# A minibinder against acyl-CoA thioesterase

The binder covered two strand edges, the loops between them and neighboring helices on an acyl-CoA thioesterase from the Bacteroidota/Chlorobiota group. All structures and binding outcomes here came from a predictive model rather than from measurement.

Target sequence, possibly one domain of the protein: MGVAYHTHYLDYFEEARTEALRSVGLPYKSLEDGGIIMPVVEATLRYRASAYYDDLLEIETVFAELPRVRVPIDYTVRRTGEEAVLATGRVVLCFVDTERGRPVPAPEVVRAAFETAAEAA

Starting binder, 90 residues: MKLKKNGKFELSHKTEVEVSEEDLNGEAAIASLLLKASPEEVLAFLKADDDASVEFKVGNAVISVKKRKNGDGYDLEINIKVSIEDLEDQ

Predicted complex (target, then binder):
């Protein structure tokens, strides 16, 4: 195995999706205030090359479908300014109603926000 | 955010992240995951000169770690699946 920051990519992905969701009007706090959390149900990480201290990484976060029950998210990691892919990932989230303690389909507020963001793009 | 080029739904976002000092222990993090697996399987995985994989459970999660030979080194793949009863509609 080469030098790699394997589990830290999950943290980087979390930061990236948090910012992406904020940019479409869905900060995690607003979902939590409405009684909805988004736990991870699946994650896959693929590592191609190492990242090093003081590297600036660009993470592209892609939602390739409108959420229905799950939210699959694809990630591509590059060193800023470089074409080479250092790592890729896929994280699948679900929606859980905290009051009932069980999974629910994507709330309409979530679906509407994604639709609005896609139209504005 | 950008619209898909062929009319299919897509939303994308770019984020910049700086690798910090606490991030330097990535190999230690993989070692910590592998400690949850059978020692015999982990040793075989680490010693393999070619493709190898190990799979194990931690709580509700099934964790698979694979290595694939790629030139002089290996590509590493980690897959984690968590069972949530009501989300397994098919």
């Amino acid at each position: 195995m080469g030098v790699a920051y394997h589990t830290h990519y999950l943290d980087y992905f979390e930061e990236a999706r948090t910012e992406a969701l904020r940019s479409v009007g869905l900060p995690y706090k607003s979902l939590e205030d409405g009684g909805i959390i988004m736990p991870v149900v699946e994650a896959t990480l693929r590592y191609r090359a190492s990242a090093y201290y003081d590297d600036l990484l660009e993470i592209e976060t892609v939602f390739a479908e409108l959420p229905r029950v799950r939210v699959p998210i694809d990630y591509t990691v590059r060193r800023t300014g470089e074409e080479a892919v250092l790592a890729t990932g896929r994280v699948v989230l679900c929606f859980v109603d905290t009051e009932r303690g069980r999974p629910v389909p994507a709330p309409e507020v979530v679906r509407a926000a994604f639709e609005t963001a896609a139209e504005a793009a | 955010m950008k619209l898909k080029k062929n009319g299919k739904f897509e939303l994308s976002h770019k984020t910049e992240v700086e690798v910090s000092e606490e991030d330097l222990n990535g190999e230690a993090a993989i070692a910590s995951l592998l400690l949850k697996a059978s020692p015999e399987e982990v040793l075989a995985f680490l010693k393999a000169d070619d493709d190898a994989s190990v799979e194990f459970k931690v709580g509700n999660a099934v964790i698979s770690v694979k290595k694939r030979k790629n030139g002089d080194g290996y590509d590493l793949e980690i897959n984690i699946k968590v069972s949530i009863e009501d989300l397994e509609d098919q």

The binder's first strand paired with the target backbone from Asp54 to Phe63, and its fourth strand with the stretch from Val41 to Tyr47. Each round mutated the parent sequence, meaning the best binder so far, and was compared with it. Mutations were carried forward only where stated.

## The helices, first strand and flanking loops

Round 1 tried Ile30→Leu with Ala44→Pro; binding held steady, per the model. In the binder's first helix, Ile30 had rested against target Met1, whereas leucine found no lasting partner. Position 44, in the second helix, made no stable target contact with either side chain.

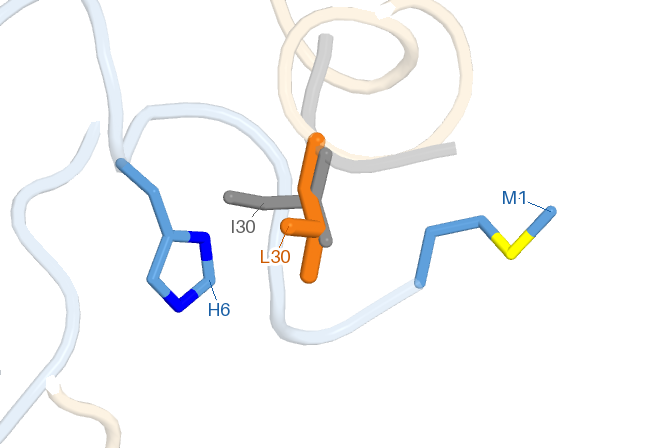
Ile30→Leu beside target Met1 and His6, with the old side chain gray, the new one orange and target residues blue. Each close-up shows one of several predicted models, with close polar atoms joined by dashes; only those that persist from model to model count as bonds in the text.

With Lys14→Ile in round 2, the binder's predicted hold stayed about the same. This first-strand position still lay against target Glu58 and Glu60 but lost its salt bridge to Glu58, suggesting that the charge pair contributed little.

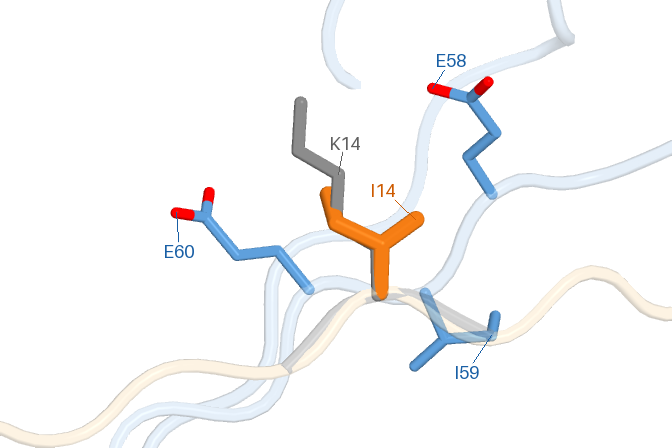
Lys14→Ile with target Glu58, Ile59 and Glu60.

Round 3, Asp86→Ser, was neutral for predicted binding. Aspartate in the binder's C-terminal loop had only grazed target Arg102 and Pro103, and serine kept no regular contact, so there was probably little to lose.

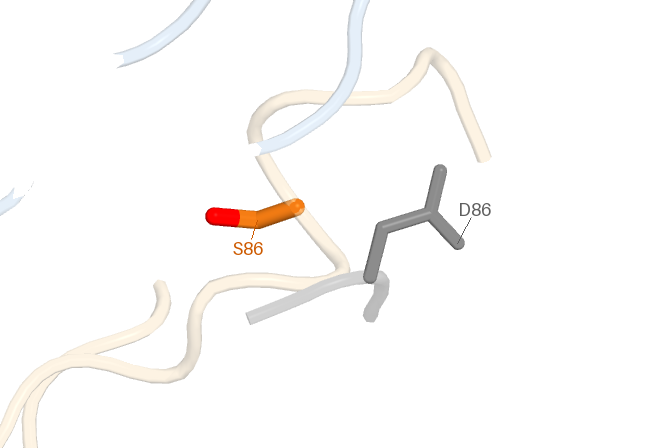
Asp86→Ser, with the old binder laid onto the new pose and no target residue near enough to draw.

Round 4 tried Met1→Gln with Ile84→Trp; modelled binding stayed level. The binder's N-terminal residue gave up its packing against target Ala20 and Val24. In the C-terminal loop, tryptophan kept the contact with target Val41 and exchanged Pro103 for Pro39, with no evident net benefit from the pair.

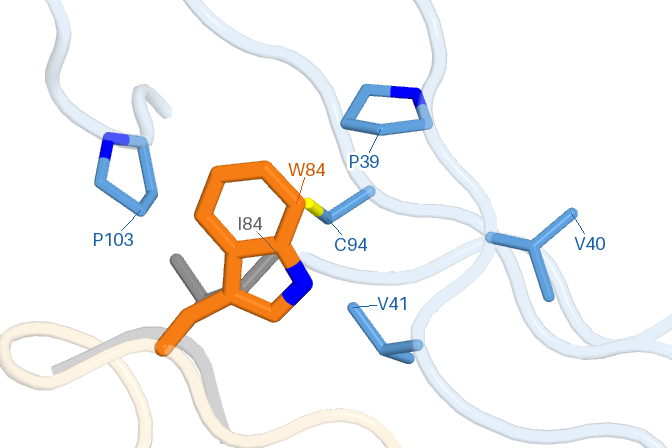
Ile84→Trp among target Pro39, Val40, Val41, Cys94 and Pro103.

With Glu22→Asp in round 5, the computed grip was essentially unchanged. In the loop after the first strand, Glu22 had hydrogen-bonded through its backbone to target His8. Aspartate only brushed that histidine, so the bond appeared dispensable.

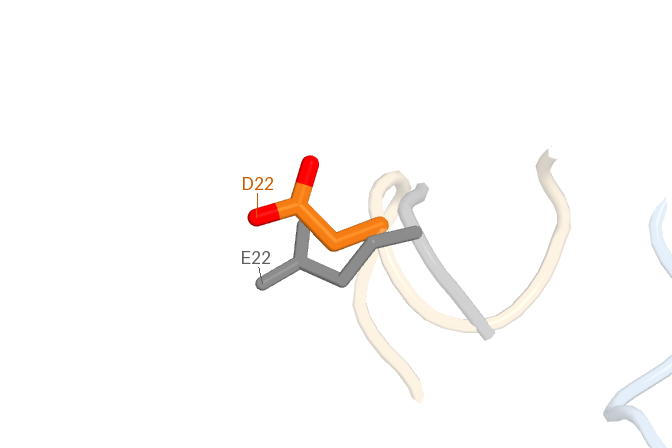
Glu22→Asp, with no target residue close enough to be shown.

In round 6, Glu10→Ala had a neutral predicted effect. Just ahead of the first strand, glutamate had leaned on target Val62, while alanine only skimmed target Phe63 and Ala64. A long side chain seemed unnecessary here.

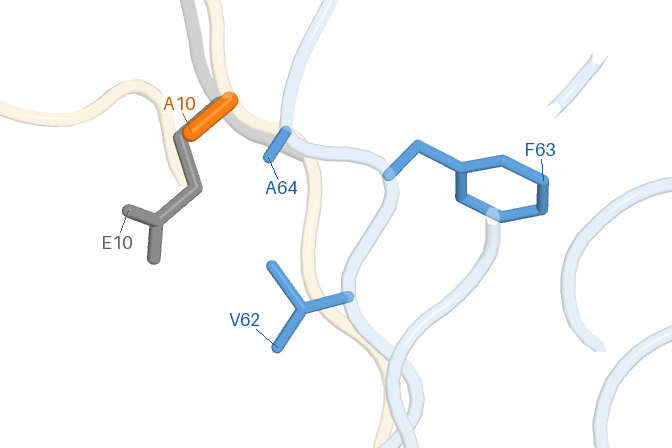
Glu10→Ala near target Val62, Phe63 and Ala64.

## The two strand pairings

Round 7 tried Ile78→Pro; binding dropped sharply, per the model. In the fourth strand, Ile78 had made a backbone hydrogen bond with target Leu45 and packed against Tyr47. The variant could not be placed reliably on the target, leaving its contacts unknown. Proline lacks an amide hydrogen and restricts the backbone, so it probably disrupted the strand pairing.

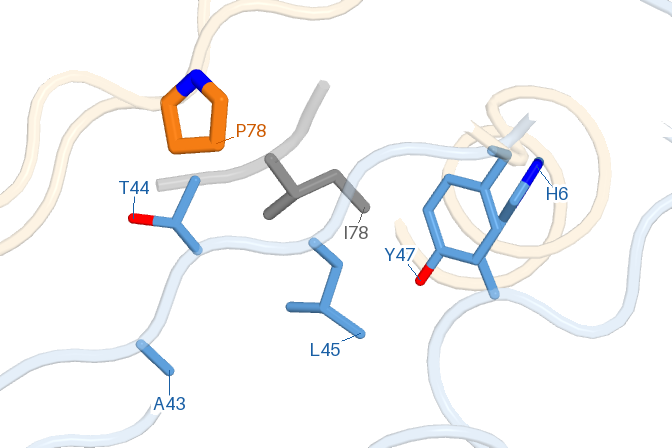
Ile78→Pro laid onto the earlier design's pose, with target His6, Ala43, Thr44, Leu45 and Tyr47.

With Val17→Met in round 8, the predicted hold tightened, and the mutation entered the parent sequence. This first-strand position kept its backbone bond to target Leu57 and its packing against Tyr12 and Ile59, and now also reached Glu15 and Ala16 on the target helix. The longer, flexible nonpolar side chain plausibly filled the space between strand and helix better.

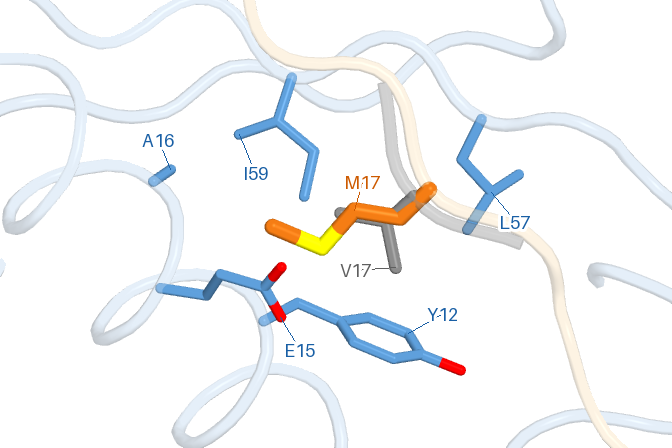
Val17→Met among target Tyr12, Glu15, Ala16, Leu57 and Ile59.

Round 9, Val19→Asn, was favorable for predicted binding and was carried forward. At the end of the first strand, valine had packed against target Tyr52, Tyr53 and Leu57. Asparagine retained the Leu57 contact and the backbone bonds to target Asp54 and Asp55, while adding hydrogen bonds to target Tyr12 and the backbone of Tyr52. Its amide likely suited these polar groups, which valine's side chain could not satisfy, although contacts in the adjoining binder loop also shifted.

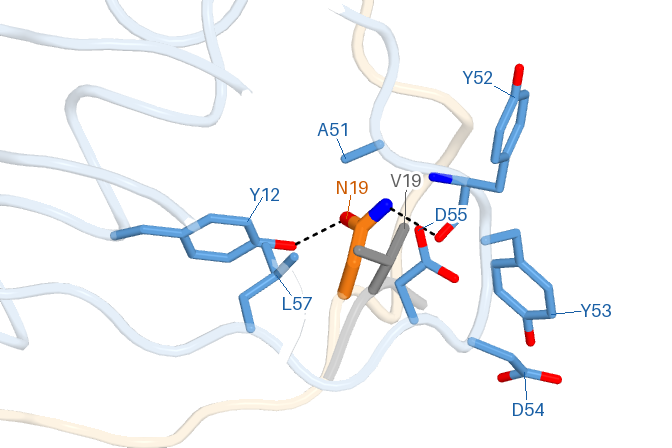
Val19→Asn with target Tyr12, Ala51, Tyr52, Tyr53, Asp54, Asp55 and Leu57.

## The target's helices and nearby loops

Round 10 tried Phe9→Trp; computed binding held steady. This binder loop residue already nestled against target Glu65, Leu66, Phe114 and Ala118, and the larger ring added Phe63 and Ala64. Phenylalanine may already have supplied most of the useful packing.

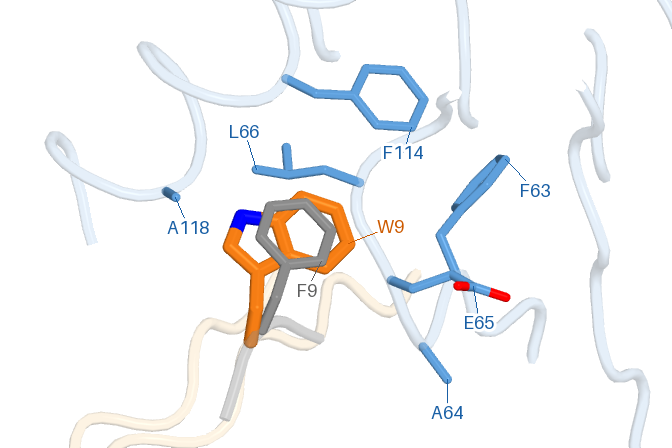
Phe9→Trp against target Phe63, Ala64, Glu65, Leu66, Phe114 and Ala118.

With Ala29→Glu and Leu76→Tyr in round 11, the modelled hold strengthened, and both joined the parent sequence. In the first helix, alanine had touched only target Tyr47. Glutamate packed against target Thr7, His8 and Tyr47, and hydrogen-bonded to the backbone of His8 and Tyr9 and the side chains of His8 and Tyr47. Binder position 76, in the fourth strand, simply kept its backbone bond to target Tyr47. A carboxylate accepting several hydrogen bonds was a plausible explanation, but neither mutation was tested alone.

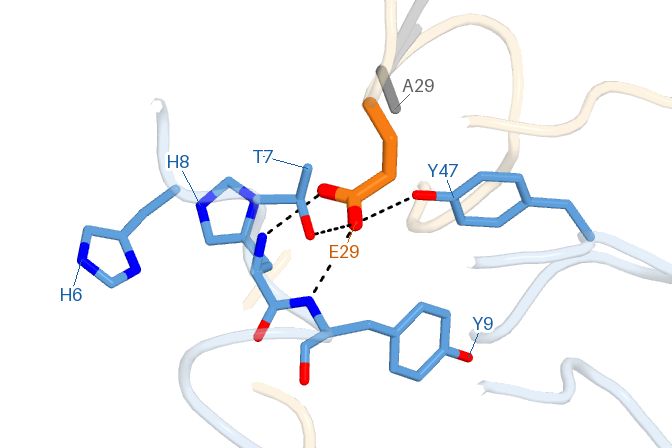
Ala29→Glu with target His6, Thr7, His8, Tyr9 and Tyr47.

## Side chains along the strands and adjoining loops

In round 12, Glu16→Leu was predicted to be neutral. This first-strand glutamate had touched target Leu56 and hydrogen-bonded to Thr80, but sat near the like charge of target Glu58. Leucine packed only against Glu58. Relief of repulsion may have offset the lost contacts.

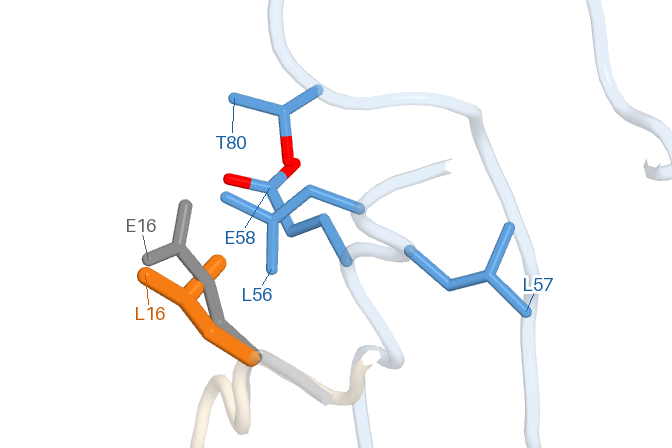
Glu16→Leu beside target Leu56, Leu57, Glu58 and Thr80.

Round 13 tried Ser20→Lys; binding stayed much the same, per the model. This loop position traded a backbone hydrogen bond to target Tyr12 for packing against Tyr53 and a salt bridge with Asp54, apparently an even exchange.

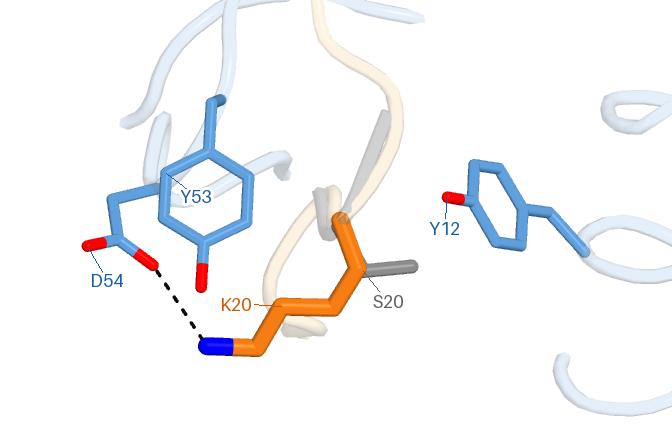
Ser20→Lys with target Tyr12, Tyr53 and Asp54.

With Glu21→Gln in round 14, the expected hold was maintained. Like glutamate, glutamine in this loop packed against and hydrogen-bonded to target His8, and shared a backbone bond with target Tyr53. The negative charge therefore seemed unnecessary.

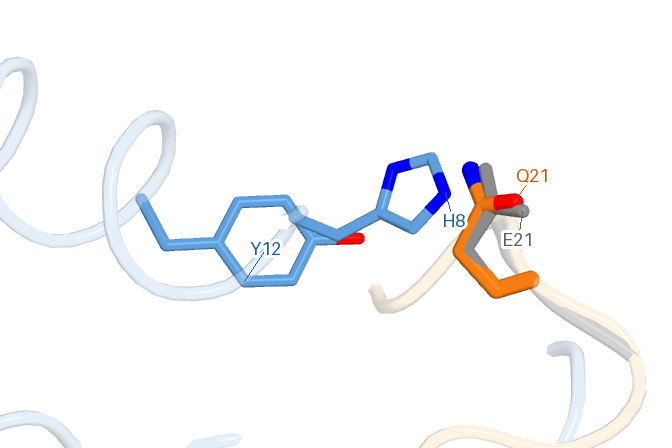
Glu21→Gln near target His8 and Tyr12.

Round 15, Lys14→Arg with Tyr76→Lys, was neutral for modelled binding. Arginine in the first strand stayed against target Glu60 but lost the salt bridge to Glu58. Lysine in the fourth strand preserved the backbone bond to target Tyr47 and also packed against it, consistent with position 76 acting mainly through its backbone.

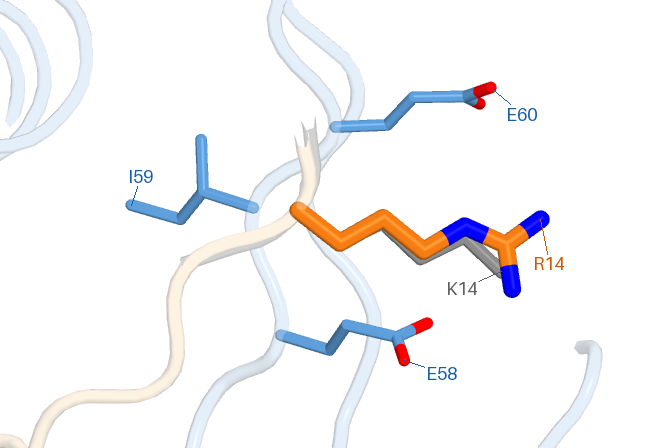
Lys14→Arg beside target Glu58, Ile59 and Glu60.

Round 16 tried Met1→Gln with Asn79→His; predicted binding remained level. The binder's N-terminus again let go of target Ala20 and Val24. In the fourth strand, histidine replaced hydrogen bonds to target Thr44 and the Ala43 backbone with a hydrogen bond and packing at target Glu42, perhaps an equivalent polar arrangement.

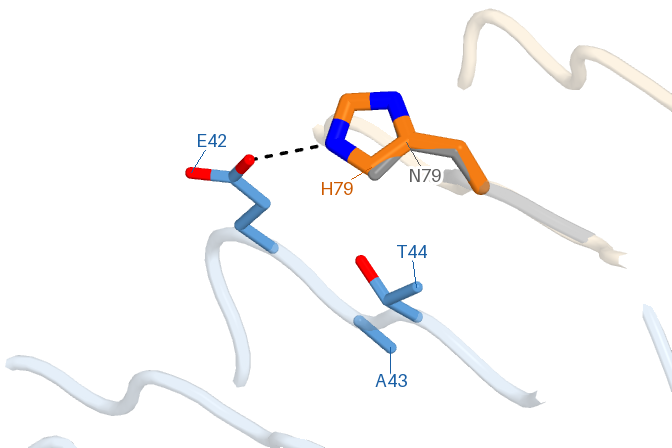
Asn79→His with target Glu42, Ala43 and Thr44.

With Lys2→Asn and Ser12→Asn in round 17, the computed hold changed little. Near the binder's N-terminus, position 2 lost a glancing contact with target Ala121. In the first strand, serine had only skirted target Glu60, Thr61 and Val62, whereas asparagine settled against Val62. Both positions appeared peripheral.

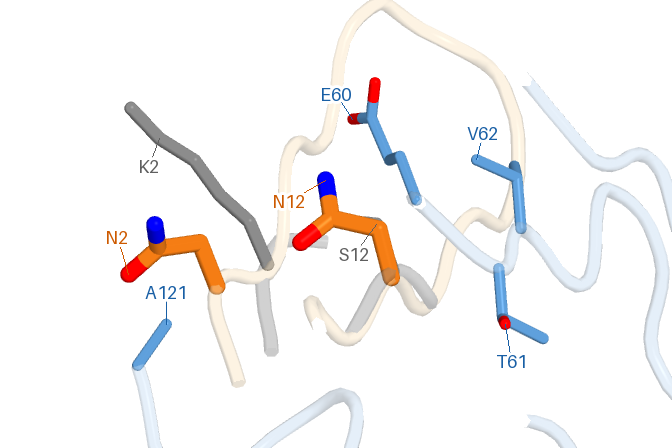
Ser12→Asn and Lys2→Asn with target Glu60, Thr61, Val62 and Ala121.

Round 18, Glu21→Leu with Glu77→Phe, was unfavorable for predicted binding. Leucine in the loop still touched target His8 but lost the hydrogen bond to it and the backbone bond to target Tyr53. Phenylalanine in the fourth strand lay against target Arg46 without glutamate's salt bridge or its contact with Thr44. Binder Asp75 gained a bridge to that arginine, while binder Glu22 and Asn25 lost bonds to target Tyr53 and Ser50, respectively. The lost polar contacts probably mattered, but the cost could not be assigned to either mutation.

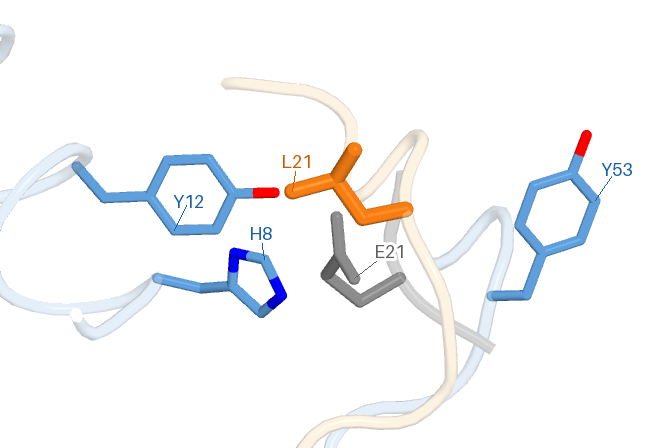
Glu21→Leu with target His8, Tyr12 and Tyr53.

## The whole interface

The best design was the parent sequence from round 11, carrying Val17→Met, Val19→Asn, Ala29→Glu and Leu76→Tyr. It was predicted to bind far better than the starting design, and its interface was modelled with confidence.

Final sequence: MKLKKNGKFELSHKTEMENSEEDLNGEAEIASLLLKASPEEVLAFLKADDDASVEFKVGNAVISVKKRKNGDGYDYEINIKVSIEDLEDQ

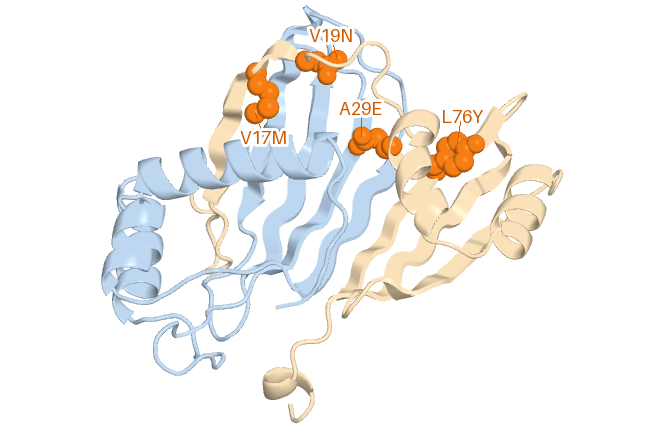
The final complex, with the target pale blue, the binder pale orange and side chains that differ from the start as orange spheres.

The predictions favored a binder that paired with both target strand edges, through the backbones of binder positions 11, 13, 15, 17 and 19 on one side and 76, 78, 80 and 82 on the other. Binder Phe9 and Leu11 covered the nonpolar patch around target Phe114, where a larger ring at position 9 brought no advantage.

At binder position 17, methionine was favored over valine for packing against target Tyr12 and Ile59, although its extra helix contacts did not persist in the final model. Position 19 favored an amide able to bond with target Tyr12 and the Tyr52 backbone. Glutamate at 29, bonding to target His8, Tyr9 and Tyr47, was favored in combination with tyrosine at 76. Position 21 accepted either glutamate or glutamine beside target His8, and positions 10, 14, 16, 20, 22 and 86 tolerated the replacements tried.

The predictions argued against proline at binder position 78, within a paired strand, and against making positions 21 and 77 nonpolar together, where polar side chains engaged target His8 and Arg46.